Designing a nanobody against a Methanocorpusculaceae protein adenylyltransferase

A tyrosine on a helix, offering both an aromatic ring and a hydroxyl, marks this site on the target, a protein adenylyltransferase from Methanocorpusculaceae. All structures and outcomes here are computed, not measured.

Target sequence: MSIRQTVLETLEHEYPYLQERFGLVQLRLFGSVSRGEDSEESDIDLLYIFKPEYETYQNLFALHEYLTELFGRKVDLVSEEWSGERFLSVVLQDAVTCSAGGMA

Starting nanobody: QVQLVESGGGLVQAGGSLRLSCAASGSIGSLNAVGWYRQAPGKQRELVAAIDRDGSTMYADSVKGRFTISRDNAKNTVYLQMNSLKPGDTAVYYCNLLENRNIKVRFYWGQGTQVTVSS

Modelled complex:
Amino acid sequence: MSIRQTVLETLEHEYPYLQERFGLVQLRLFGSVSRGEDSEESDIDLLYIFKPEYETYQNLFALHEYLTELFGRKVDLVSEEWSGERFLSVVLQDAVTCSAGGMA
Amino acid sequence: QVQLVESGGGLVQAGGSLRLSCAASGSIGSLNAVGWYRQAPGKQRELVAAIDRDGSTMYADSVKGRFTISRDNAKNTVYLQMNSLKPGDTAVYYCNLLENRNIKVRFYWGQGTQVTVSS
């Protein structure tokens, strides 16, 4: 049973806080959860971009811990800025981008 | 899998020094960032010091000027030099490794090493 809907709803409600607390410029859901192809063992895959002053070990660790607790399962964070163009062209086809008014 | 081994803890008199080591081994690409955390009984775990991949450092206010974090990338090891130790520094110290081989972020914990500072 896919957790896609639950994850999307949770991200929609939390994103204003995530953006303010962690200095996110962008957060996108990708991977099997974004496609509704997840299993009970699937991680939640997220692409992130921080404001420059938030690009630190401590902020990334804090974000990771918060999201893991929020979803109650493993979260994989991937830096969008450090990702290659080929990888991004594939994952962005099915990615869902967070915004202050919902998910797209 | 990545394995982290902390060492260097022990019992020390107030005003003394200890040097903690965190050595990473296993399926690791390159040493990225490392944070040292500590947890005293009945307290939440707190970040004490961190060193990013570019060598930038951060220290908790309670240890600034007394603790120095450094790294040896050739040995995949991070050190925490702790000087002028106080009884309030008594805690289990944990290292936490950020590893981002293939761009996925992974965090790994060591098992911890006890530091006890007697007055």

Numbering is sequential along each chain and follows no antibody scheme. Residues belong to the binder unless labelled as the target's.

In the starting model, that tyrosine, target Y57, is surrounded by the binder's A33, Y37, A50, D52, N96, L98 and F107. CDR3 also runs alongside target D76, L77 and V78. Each mutant is made from, and compared with, the best design so far, called the parent sequence.

1. Problem: Explain whether the N32H+I103Y mutant gains or loses affinity compared with the starting nanobody. Solution: It gains predicted affinity and becomes the parent sequence. Position 32 in CDR1 has no lasting target contact before or after. In CDR3, I103 rests against target V78 and F87, whereas the larger Y103 meets target W82, S83 and F87. In CDR2, D52 adds packing against target T56 and Y57, and R53 gains a salt bridge to target E55. A ring may suit the aromatic patch, but neither replacement can be credited alone.

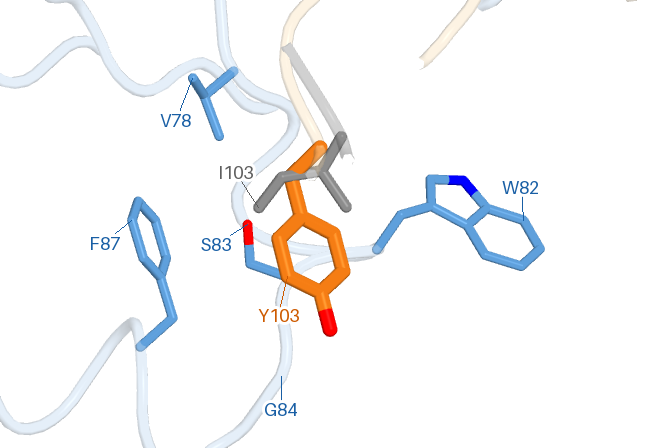
I103Y beside target V78, W82, S83 and F87, with the old side chain gray, the new one orange and target residues blue. The close-ups each come from a single predicted structure, whose polar contacts are dashed; the description keeps to bonds found in a majority of the models.

2. Problem: Evaluate how A33G+N96D affects this binder. Solution: It is predicted to underperform the parent sequence by a wide margin. A33 in CDR1 lies against target Y57, while N96 in CDR3 hydrogen-bonds to that tyrosine and touches target F61. The mutant cannot be placed reliably on the target. Losing a methyl group could loosen the fit, and burying a charge could be costly.

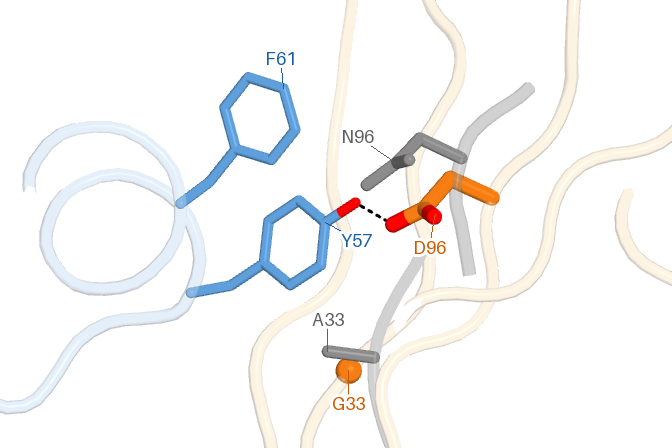
A33G+N96D with target Y57 and F61.

3. Problem: Is it true that K104Y+F107R would leave binding unaffected? Solution: No, predicted binding drops sharply. In the parent's CDR3, K104 forms a salt bridge with target D76 and touches target V78, while F107 nestles among target Y57, L60, F61 and H64. The mutant docks differently, with Y104 lacking a stable partner and R107 lying against target W82. Either the lost charge pair or the lost aromatic packing could be responsible.

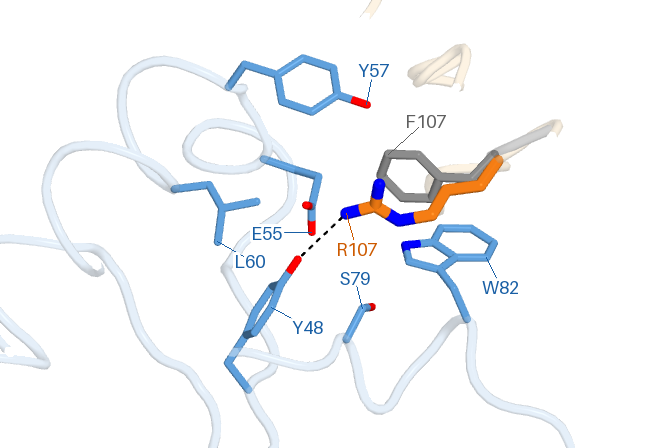
F107R, with the old binder laid onto the new pose, among target Y48, Y57, L60 and W82.

4. Problem: Characterise the effect of M58L on binding. Solution: Unfavourable: modelled binding suffers. This CDR2 position contacts target Q58 as either methionine or leucine, so the contacts do not explain the decline. The flexible, unbranched methionine may simply fit better.

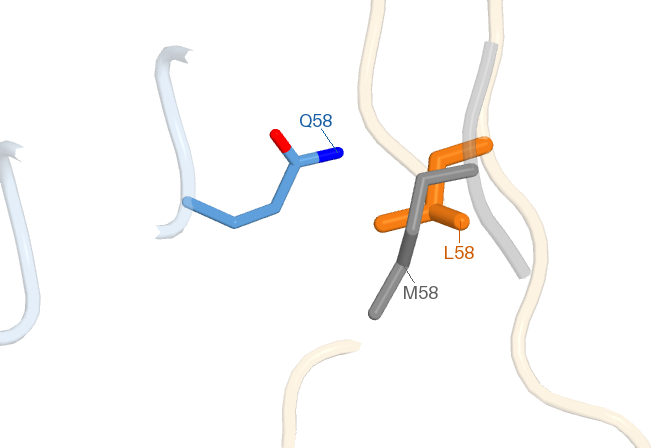
M58L next to target Q58.

5. Problem: Make a call on F107Y: keep, cut, or indifferent? Solution: Cut; computed binding worsens greatly. The binder adopts another pose, in which the ring leaves target Y57, L60, F61 and H64 for target E81 and W82, hydrogen-bonding to the backbone of that glutamate. Since only a hydroxyl is added, the original pocket probably lacks room or a polar partner for it.

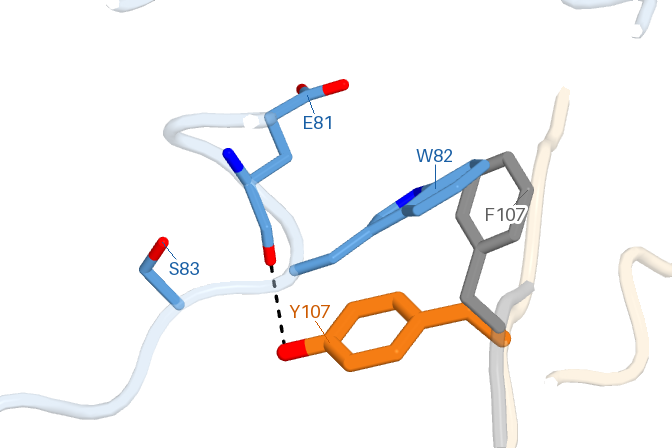
F107Y, with the old binder laid onto the new pose, near target E81, W82 and S83.

6. Problem: Is L98F expected to be affinity-enhancing or affinity-reducing? Solution: It is expected to be strongly reducing. L98 in CDR3 fits against target Y57 and L60, and with phenylalanine no dependable complex emerges. Both side chains are hydrophobic, which suggests that the ring is too large or the wrong shape.

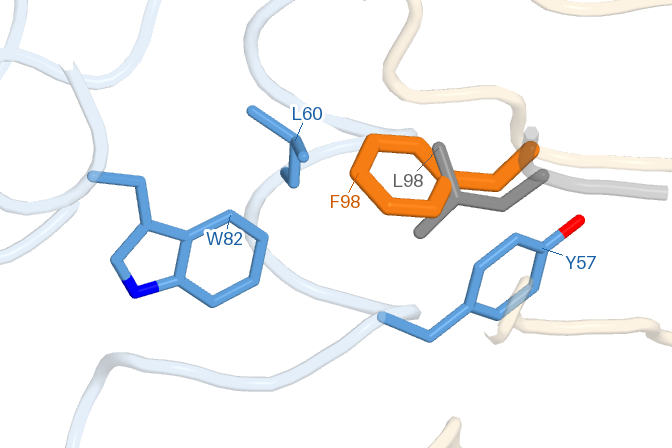
L98F with target Y57, L60 and W82.

7. Problem: Explain whether the M58H+N96M mutant gains or loses affinity. Solution: It loses a great deal of predicted affinity. In the parent sequence, M58 touches target Q58 and N96 hydrogen-bonds to target Y57; the mutant's placement is uncertain. Methionine cannot reproduce the amide's hydrogen bonding, a plausible cause, although H58 may also contribute.

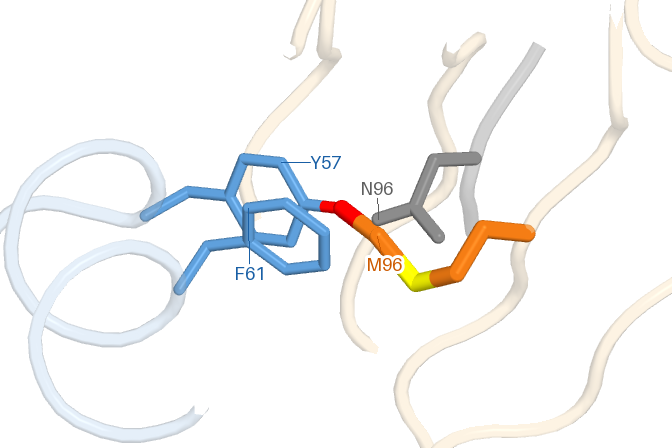
N96M beside target Y57 and F61.

8. Problem: Evaluate how G35S affects this binder. Solution: It is expected to fall far short of the parent sequence. G35 in CDR1 only grazes target Y57, yet the serine mutant has no trustworthy docking arrangement. Glycine may leave space that the tyrosine or the surrounding binder side chains need.

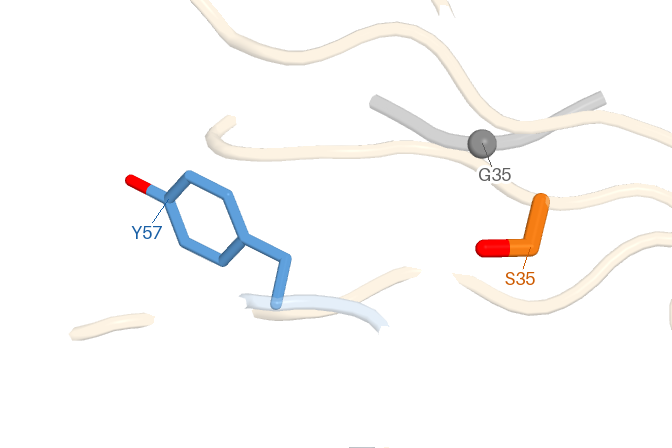
G35S near target Y57.

9. Problem: Is it true that M58E+V105L would leave binding unaffected? Solution: No, binding is predicted to drop. Where M58 lies against target Q58, E58 merely brushes the surface. In CDR3, L105 keeps the backbone hydrogen bond to target L77 but trades packing against target L60 and L77 for target Y48. D52 loses its hold on target T56 and Y57. New contacts join L47 to target Q58, R53 to target W82 and K104 to target D45, but apparently do not compensate. Either replacement could be unsettling the fit.

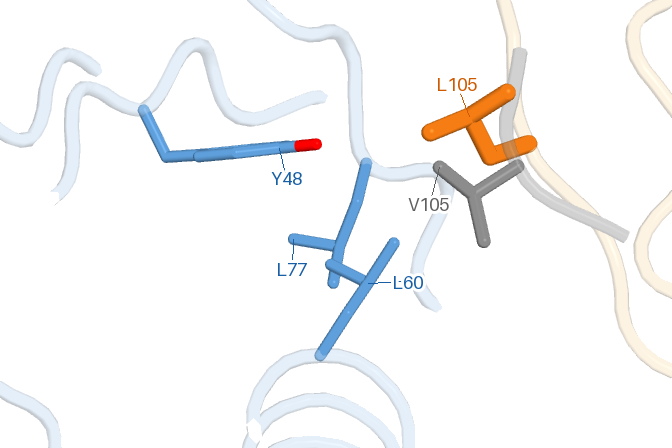
V105L with target Y48, L60 and L77.

10. Problem: Characterise the effect of V34I on binding. Solution: Highly unfavourable: computed binding suffers badly. V34 in CDR1 has only marginal contact with target Y57, and the mutant yields no reliable pose, so the contacts say little. This position usually points into a nanobody's core, where extra bulk might shift neighbours that face the target.

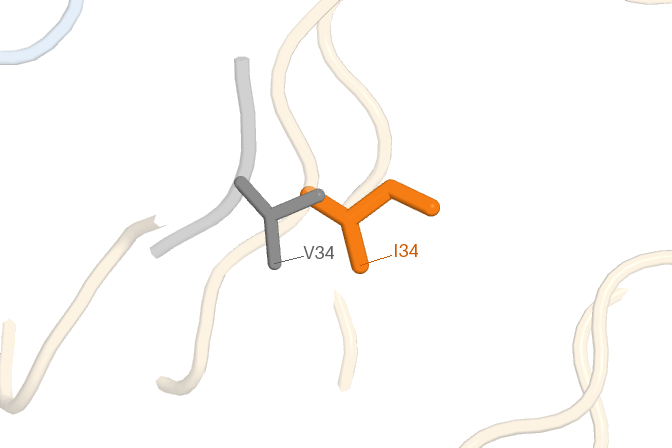
V34I, with no target residue close enough to be drawn.

11. Problem: Make a call on L98G+V105D: keep, cut, or indifferent? Solution: Cut; predicted binding is much worse. G98 gives up the leucine's contacts with target Y57 and L60. D105 retains the backbone bond to target L77 and hydrogen-bonds to target Y48, but loses the valine's packing. Elsewhere, D52 and M58 lose packing, R53 and N96 gain some, and K104 pairs with target D45. Stripping two nonpolar side chains from around target L60 probably outweighs these gains.

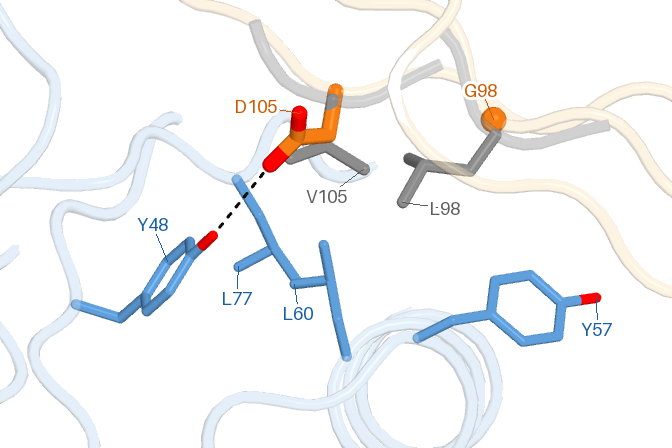
L98G+V105D among target Y48, Y57, L60 and L77.

12. Problem: Is D52I+V105M expected to be affinity-enhancing or affinity-reducing? Solution: A large reduction is expected. The mutant has no convincing placement from which to read contacts. Isoleucine cannot make the side-chain hydrogen bond from D52 to the backbone of target Y57, and methionine may be too long for the space by target L60 and L77. The two effects cannot be separated.

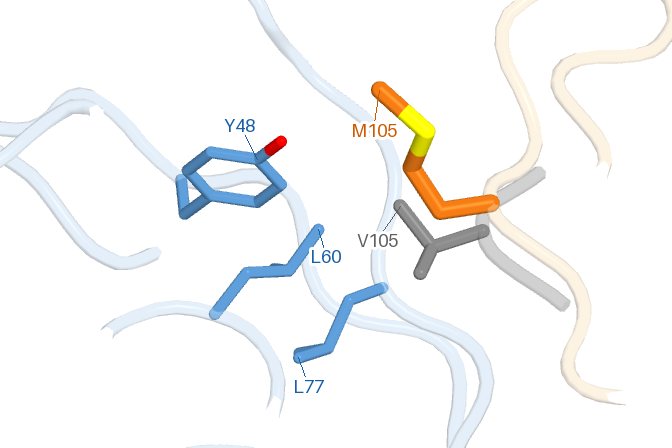
V105M beside target Y48, L60 and L77.

13. Problem: Explain whether the V105W mutant gains or loses affinity. Solution: It loses heavily in predicted affinity. V105 tucks against target L60 and L77, whereas the tryptophan mutant finds no well-defined pose. With position 105 changed alone, the likely reason is that the bulky indole crowds the site and disrupts backbone pairing with target L77.

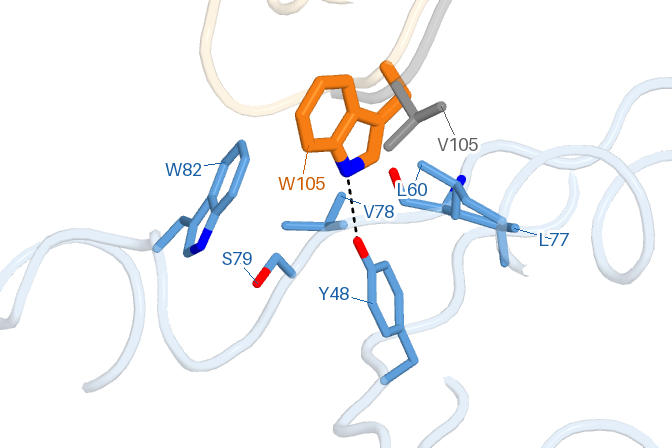
V105W with target Y48, L60, L77 and W82.

14. Problem: Evaluate how G35E+K104N affects this binder. Solution: It is predicted to underperform the parent sequence severely. How it would sit on the target is unresolved. Glutamate brings bulk and charge near target Y57, where even serine is poorly tolerated, and asparagine cannot keep the salt bridge to target D76. G35E might suffice, so the cost of K104N remains unknown.

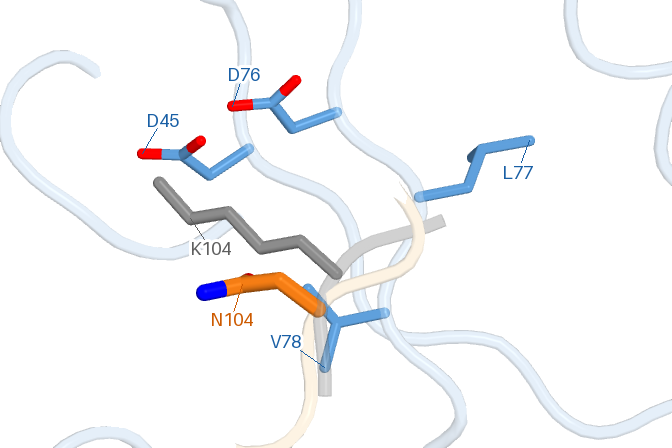
K104N near target D45, D76, L77 and V78.

15. Problem: Is it true that L98P+Y103F would leave binding unaffected? Solution: No, modelled binding falls steeply. The parent sequence sets L98 against target Y57 and L60, and Y103 against target W82, S83 and F87; the mutant gives no credible complex. Proline removes a backbone hydrogen-bond donor and could distort CDR3. That seems more disruptive than losing a hydroxyl at 103, though neither replacement is tested alone.

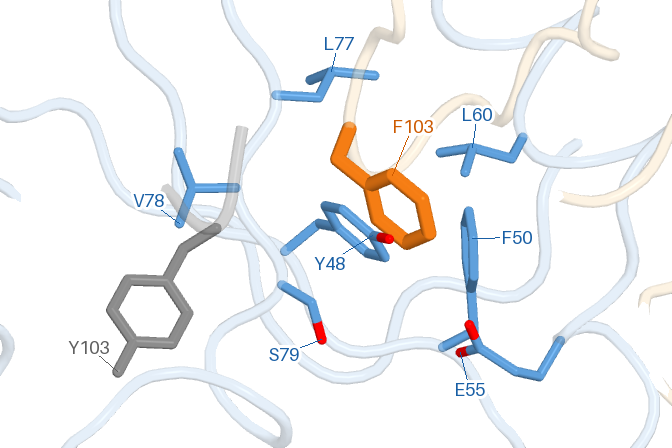
Y103F, with the mutant laid onto the earlier design's pose, among target Y48, F50, L60, L77 and V78.

16. Problem: Characterise the effect of Y103H on binding. Solution: Favourable: predicted binding improves, and this mutant becomes the parent sequence. H103 keeps the contact with target F87, leaves target W82 and S83, and picks up target V78. A smaller polar ring may fit this edge more comfortably, but the starting isoleucine has the same partners, so contacts alone do not explain the gain.

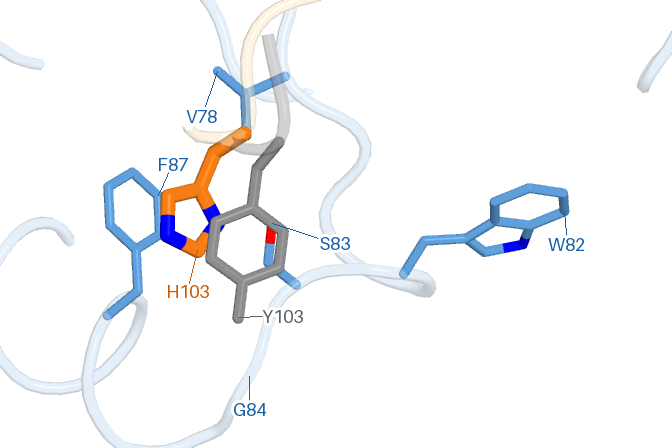
Y103H beside target V78, W82, S83 and F87.

The best design overall is N32H+I103H relative to the start, and its predicted binding is far better than that of the starting nanobody.

Final sequence: QVQLVESGGGLVQAGGSLRLSCAASGSIGSLHAVGWYRQAPGKQRELVAAIDRDGSTMYADSVKGRFTISRDNAKNTVYLQMNSLKPGDTAVYYCNLLENRNHKVRFYWGQGTQVTVSS

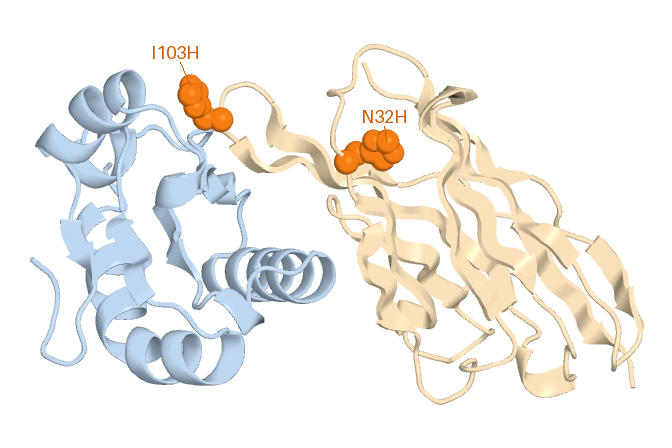
The whole final complex, with the target pale blue, the binder pale orange and the side chains of N32H+I103H as orange spheres.

The predictions favour a binder that closely encloses target Y57. Y37 and N96 hydrogen-bond to the tyrosine, D52 holds its backbone, and the small A33 and A50 lie against it. Glycine at 35 and valine at 34 are best retained despite their minimal contact. The neighbouring surface at target L60 and F61 calls for nonpolar side chains of the right shape: leucine at 98 and phenylalanine at 107, supported by W109.

Along target L77, the models favour a compact valine at 105 that combines packing with backbone pairing. It is flanked by the positive K104 and R106, both paired with target D76. The final model also has salt bridges from R53 to target E55 and from R45 to target E65, though no mutant isolates the value of any of these charge pairs. Methionine is preferred to leucine at 58, and histidine to tyrosine at 103, beside target V78 and F87. H32 is carried along without separate evidence of benefit.

The predictions argue against added bulk at 34, 35, 98 or 105, against a hydroxyl on the ring at 107 and, less certainly, against new charges in the closely packed centre of the interface.